Biochemist: How does a nanobody grip a site where greasy side chains lie among backbone groups, amides and a charged lysine? Covering the first sheds water favorably, but burying the rest is costly unless they find partners. Our target is a DUF4376 domain-containing protein from Pseudomonadota.

The target sequence is: MGENQTKRHNNLRGGVYVKSIGKWFHSNDESRQQYTFLRTLDTLPPNLMWKTMDNSFVQLTKAILDELSLQLFLDEQADFTNAERHKAQMEQAESPLDYDFSDGWTETFAEVTDE

The starting nanobody is: EVQLVESGGGLVQAGGSLRLFCAASGFTLSDYEVAWLRQAPGKRREWVALISTVGNTSYADSVRDRFTISRDNAKNTVSLQMNSLKPEDTAIYFCAAIFSRPYTSYFFEEDADHWGQGTQVTVSS

Predicted complex (target, then binder):
Amino acid sequence: MGENQTKRHNNLRGGVYVKSIGKWFHSNDESRQQYTFLRTLDTLPPNLMWKTMDNSFVQLTKAILDELSLQLFLDEQADFTNAERHKAQMEQAESPLDYDFSDGWTETFAEVTDE
Amino acid sequence: EVQLVESGGGLVQAGGSLRLFCAASGFTLSDYEVAWLRQAPGKRREWVALISTVGNTSYADSVRDRFTISRDNAKNTVSLQMNSLKPEDTAIYFCAAIFSRPYTSYFFEEDADHWGQGTQVTVSS
Repeated sequence: MGENQTKRHNNLRGGVYVKSIGKWFHSNDESRQQYTFLRTLDTLPPNLMWKTMDNSFVQLTKAILDELSLQLFLDEQADFTNAERHKAQMEQAESPLDYDFSDGWTETFAEVTDE
Repeated sequence: EVQLVESGGGLVQAGGSLRLFCAASGFTLSDYEVAWLRQAPGKRREWVALISTVGNTSYADSVRDRFTISRDNAKNTVSLQMNSLKPEDTAIYFCAAIFSRPYTSYFFEEDADHWGQGTQVTVSS
């Protein structure tokens, strides 16, 4: 029960992939607050350089900010759905205490950069 | 005295190459993210390339695969190799040093602690 919620919580903070530029952005709570604030601006500051999870910098544009925000929403919905799937399967399992919550989560930066 | 000085600019024909240098004195460049920016006549200053303290590089799309940024911490310099130059690369090129701080997720060009005076690059057709 708590493992499922902890897994979902931590997984959503493991980065968000921005396909158009092939970069992973931080998705911790501080970063999410920054993205939310930046989306309230009519225009972004020019030459705003943003650190990606591979320690590169990219120029943050409105298009990139919109794309990453949408991906955060999609990842959240996918992981919520997976958490509900696991909950339902565990409740039907013969041995719920041994239920394996490990599969079906959205990818994280750590998983794709695994040696 | 703390200084950051660009050199290596000049006039070159399209398709040619130049190598710019950014030399620091009075401080240790290895503690800094270093960027090259450029400003063409009548245009906003734009970033061109960046090298992190650990050597990770980033490039503007307009110069990707033509320009290479590198650092030489022993000489306290950063360089920009510019190949296959085009007339649209004509600009004043500036280097900027931004002190690398833990937990900093972003920077603006206004966050640069040191700027060079600029070096002119002119690419003739």

Structural biologist: The structures and binding effects here are computed, so treat them as plausible estimates, not measurements. Numbering runs sequentially along each chain, with no antibody scheme. Each design is compared with the parent sequence, meaning the best one so far.

Biochemist: What does L50E do in the binder's CDR2?

Structural biologist: It is inferior by the score. Leucine rests against target F57, whereas the glutamate design has no reliable predicted pose. A charge probably suits that nonpolar surface poorly.

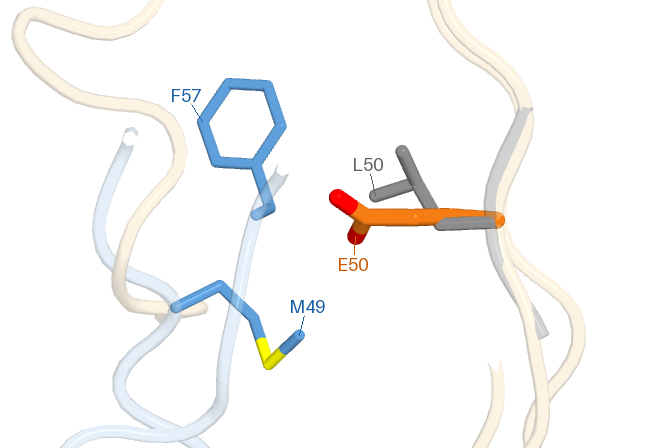
L50E laid onto the earlier pose near target M49 and F57, with the old side chain gray, the new one orange and target residues blue. These views use one predicted model apiece and draw its polar contacts as dashes; the text goes by what most predictions agree on, which may be fewer bonds.

Biochemist: And E33D+S105Y, in CDR1 and CDR3?

Structural biologist: That design is superior and becomes the parent sequence. The shorter acid at 33 still touches target F57 and adds a salt bridge to target K51. Binder position 105 trades a backbone hydrogen bond with that lysine for ring packing against target L48 and W50. Both changes look useful, but their contributions cannot be separated.

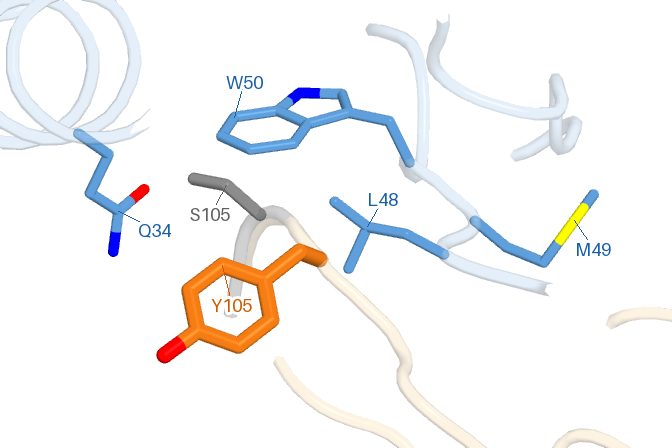
S105Y near target Q34, L48, M49 and W50, with the old binder laid onto the new pose.

Biochemist: What about L50Q+Y106W?

Structural biologist: By the score, it is far inferior. In the parent sequence, binder L50 covers target M49 and F57, while CDR3's Y106 hydrogen-bonds to target K51 and the M49 backbone and lies against K51 and F57. The new design cannot be placed with confidence. Added polarity, added bulk or both could be responsible.

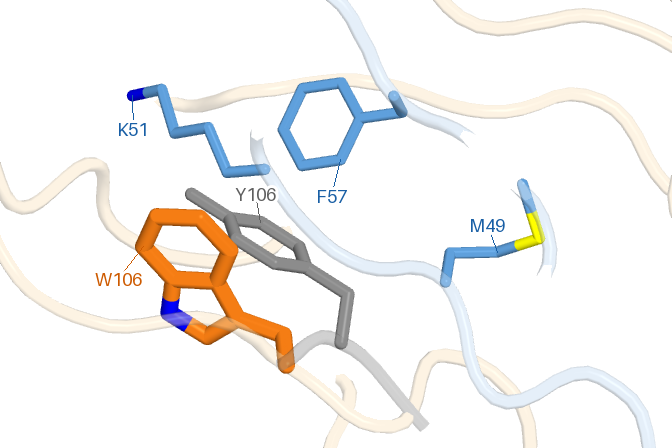
Y106W with target M49, K51 and F57.

Biochemist: How does N56V fare in CDR2?

Structural biologist: It comes out superior and is carried forward. Valine gives up asparagine's hydrogen bond to the target D54 backbone but still sits against target N55 and S56. Elsewhere, binder Y103 reaches target E30, while framework W47 loses contacts with target N47 and Q59. A compact nonpolar group may be cheaper to bury here than an amide.

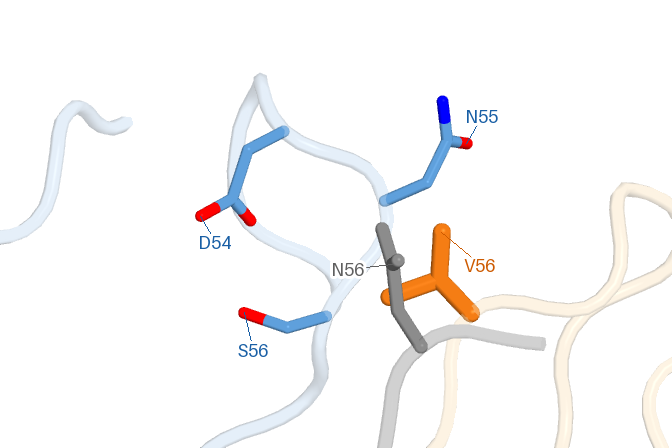
N56V beside target D54, N55 and S56.

Biochemist: What happens with D33T?

Structural biologist: The result is far inferior. Aspartate pairs with target K51 and touches target F57, and with threonine no dependable pose emerges. A neutral side chain cannot form that salt bridge, which suggests the charge matters.

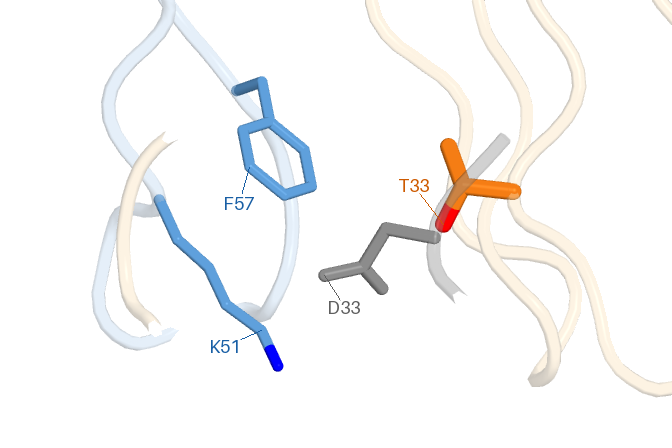
D33T with target K51 and F57.

Biochemist: And Y106Q, in CDR3?

Structural biologist: It is inferior to the parent sequence, where the tyrosine now leans on target W50. Glutamine only grazes target L48 and M49, and the neighboring binder Y105 loses its contact with target H26 and its hydrogen bonds to N28 and K51. The ring may help position this stretch of the loop.

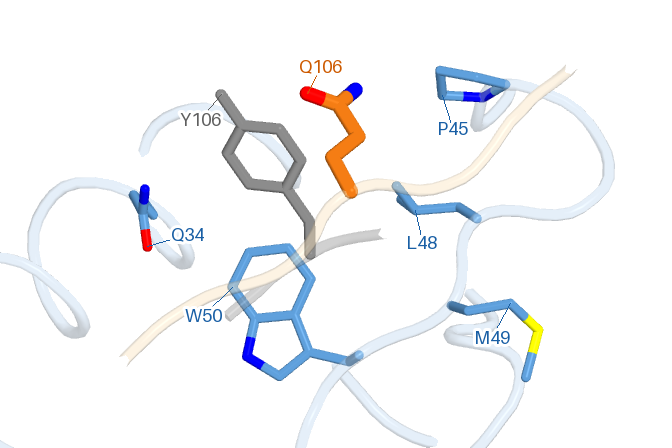
Y106Q among target Q34, P45, L48, M49 and W50.

Biochemist: Further along CDR3, what does E109S do?

Structural biologist: The score is essentially level, so the parent sequence stays. Either side chain only brushes target N47, and this acid seems to contribute little.

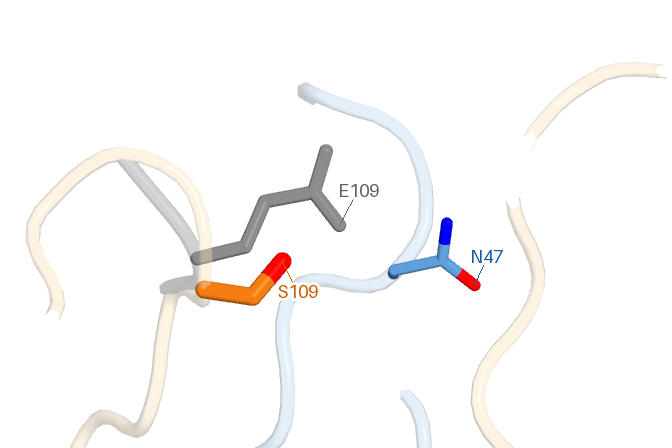
E109S near target N47.

Biochemist: How about Y105Q?

Structural biologist: That mutation is inferior by the score. In the current parent sequence, the tyrosine touches target H26, W50 and K51, and hydrogen-bonds to target N28 and the K51 backbone. Glutamine retains only the W50 contact, and binder F107 and F108 lose their hold on target F57 and L48, respectively. A flexible amide probably cannot replace the ring's broad surface.

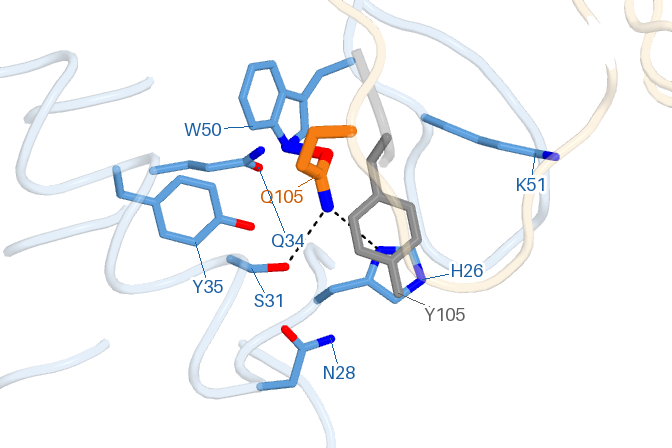
Y105Q with target H26, N28, S31, Q34, Y35, W50 and K51.

Biochemist: And the combination L50Q+Y105L?

Structural biologist: It also ranks as inferior. Glutamine at 50 keeps target F57 but loses M49. Leucine at 105 finds nonpolar company in target L38, L48 and W50, but makes neither of the tyrosine's hydrogen bonds. The backbone bond to target M49 also passes from binder F107 to Y106, suggesting a shifted loop. Neither mutation can be blamed alone.

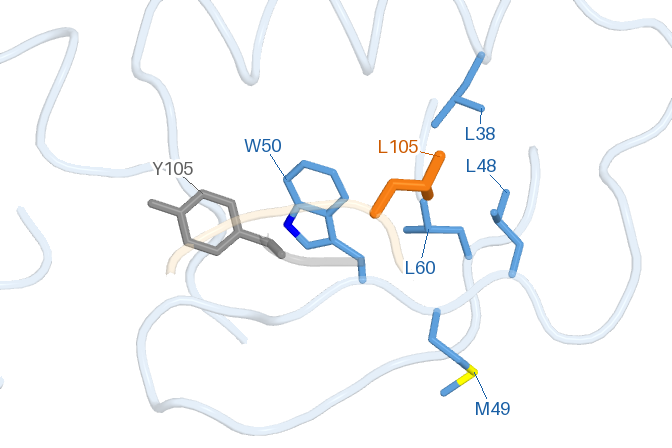
Y105L near target L38, L48, M49, W50 and L60, with the old binder laid onto the new pose.

Biochemist: What comes of S52T+V54S, both in CDR2?

Structural biologist: An inferior design. Threonine settles against target F57, which serine hardly reaches, but position 54 loses its steady contact with target N55. Binder D33 also loses both target K51 and F57, and binder L50 loses target M49. Those indirect losses may outweigh the local gain.

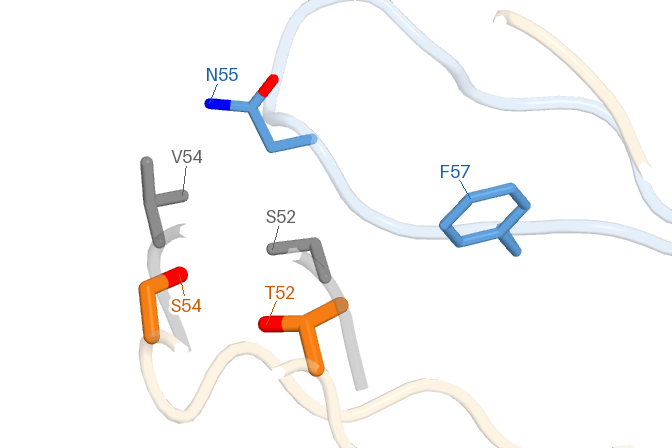
S52T+V54S with target N55 and F57.

Biochemist: What about S58N, in the same region?

Structural biologist: The score puts it far below the parent sequence. Both serine and asparagine touch target F57 and hydrogen-bond to its backbone, and binder S52 even gains a bond to the target N55 backbone. The contacts do not explain this result.

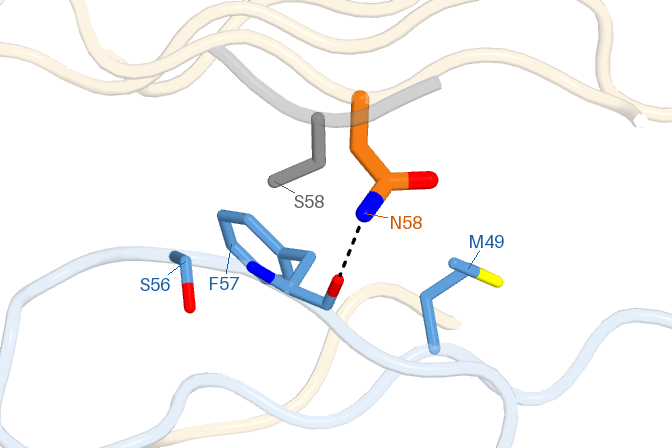
S58N beside target M49, S56 and F57.

Biochemist: And S58Y+E109Y?

Structural biologist: That pair is far inferior, and the prediction offers no trustworthy pose. Binder S58 sits directly against target F57, whereas binder E109 scarcely meets target N47. Crowding at 58 is therefore plausible, though the tyrosine at 109 may contribute.

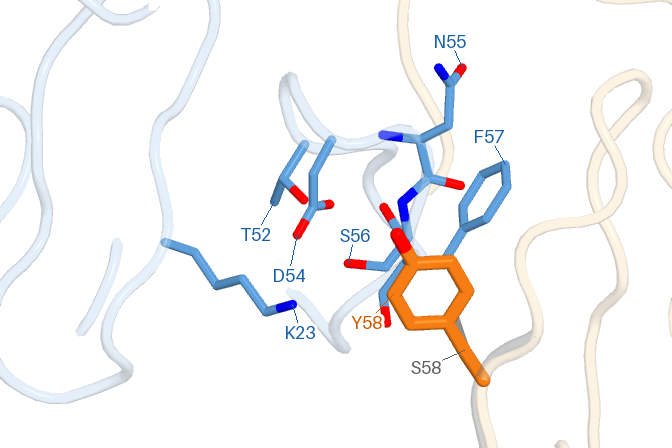
S58Y laid onto the earlier pose, with target K23, T52, D54, N55, S56 and F57.

Biochemist: What does F108Y do in CDR3?

Structural biologist: It roughly ties by the score, and phenylalanine is kept. Both rings lie against target P45 and L48, so the added hydroxyl appears tolerated without benefit.

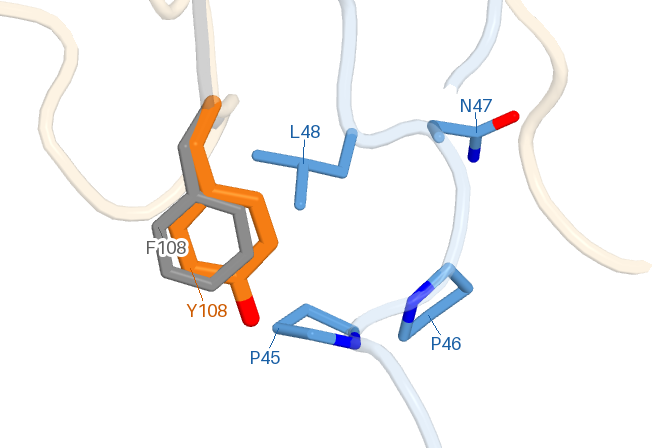
F108Y with target P45, P46, N47 and L48.

Biochemist: How does T57P fare in CDR2?

Structural biologist: It is far superior and becomes the parent sequence. Threonine has no stable target contact and proline only skims target S56, so direct contact explains little. Binder W47 regains hydrogen bonds to target N47 and Q59, and binder Y103 takes over target H26 from Y105, which also loses its bonds to target N28 and K51. Proline restricts the backbone and may hold CDR2 in a favorable shape, but that is an inference.

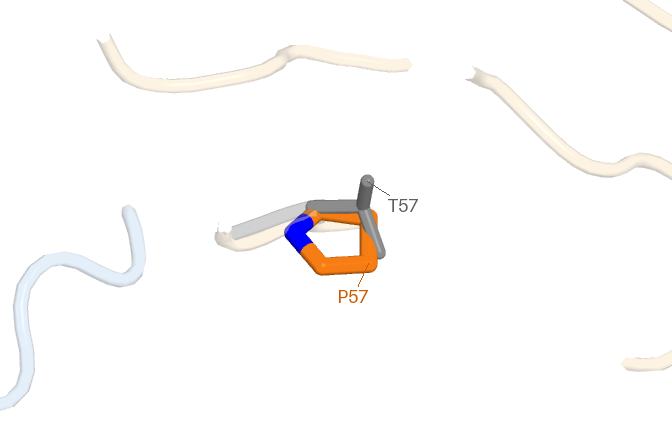
T57P, with no target residue close enough to be drawn.

Biochemist: What about V56S+Y103S, in CDR2 and CDR3?

Structural biologist: Far inferior by the score. Serine at binder position 56 keeps target S56 but loses N55. Binder Y103 spreads across target H26, N28 and E30, while its replacement barely reaches target K51. Binder T104, Y105 and Y106 also lose packing against target Q34, L38 and M49, respectively. The smaller side chains probably cover too little surface, though the share of each is unknown.

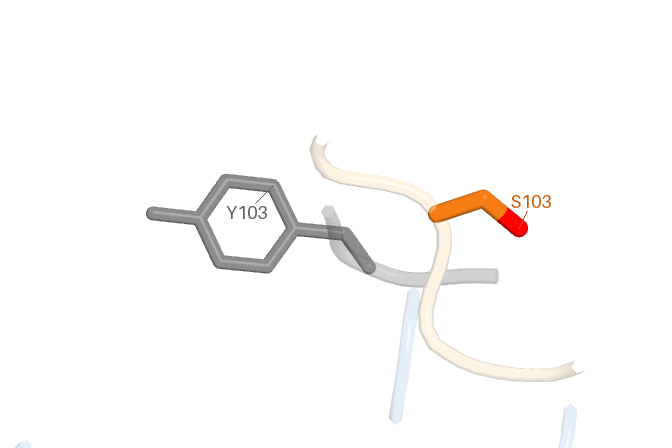
Y103S, with the old binder laid onto the new pose and no target residue close enough to be drawn.

Biochemist: And L50Y?

Structural biologist: This design is far inferior to the parent sequence. Tyrosine touches target M49 and F57 as leucine does, but the surroundings rearrange. Binder W47 loses target N47 and binder Y103 loses target H26, although binder Y105 and Y106 gain contacts. The larger ring may change how the nanobody seats.

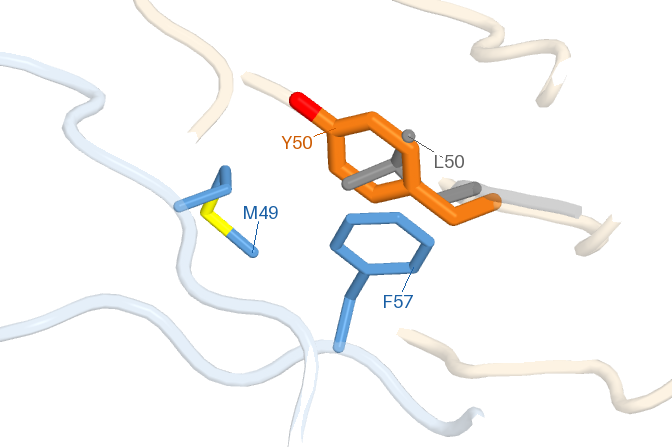
L50Y with target M49 and F57.

Biochemist: Which design is best overall?

Structural biologist: The one carrying E33D+N56V+T57P+S105Y. It is far superior to the start by the score, and its interface is predicted with confidence, though whether it really binds is unknown.

Its sequence is: EVQLVESGGGLVQAGGSLRLFCAASGFTLSDYDVAWLRQAPGKRREWVALISTVGVPSYADSVRDRFTISRDNAKNTVSLQMNSLKPEDTAIYFCAAIFSRPYTYYFFEEDADHWGQGTQVTVSS

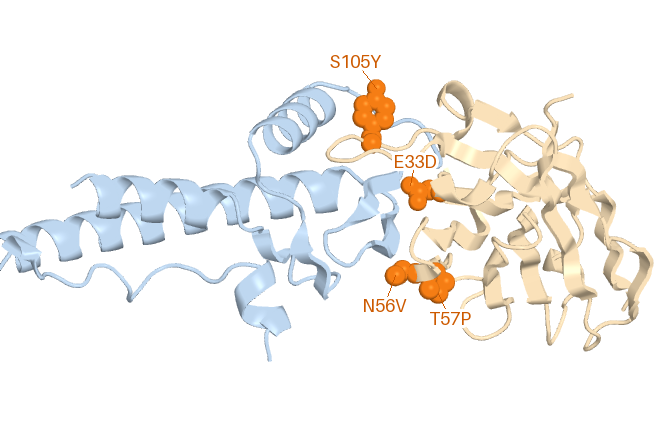
The whole final complex, with the target pale blue, the binder pale orange and the side chains of E33D+N56V+T57P+S105Y as orange spheres.

Biochemist: So what does this target want from a binder?

Structural biologist: The predictions favor a nonpolar center with well-matched polar partners around it. Binder L50 covers target M49 and F57, D33 supplies an acid for target K51, and the small S58 bonds to the target F57 backbone. In CDR2, they favor valines at 54 and 56 against target N55, with proline at 57. Framework R45 and W47 bond to target N47, and W47 also to target Q59.

In CDR3, they favor aromatic rings: Y103 over target H26, N28 and E30, Y105 on target L38, L48 and W50, Y106 along target M49, K51 and F57, and F107 on target P45 and L48. Binder S100 and T104 add hydrogen bonds to target K51 and Q34, respectively. There is some freedom at binder positions 108 and 109, which tolerate tyrosine and serine, in that order. The binder changes to avoid, by these predictions, are losing the acid at 33, putting a charged, polar or bulky residue at 50, enlarging 58, and stripping the tyrosine rings from CDR3.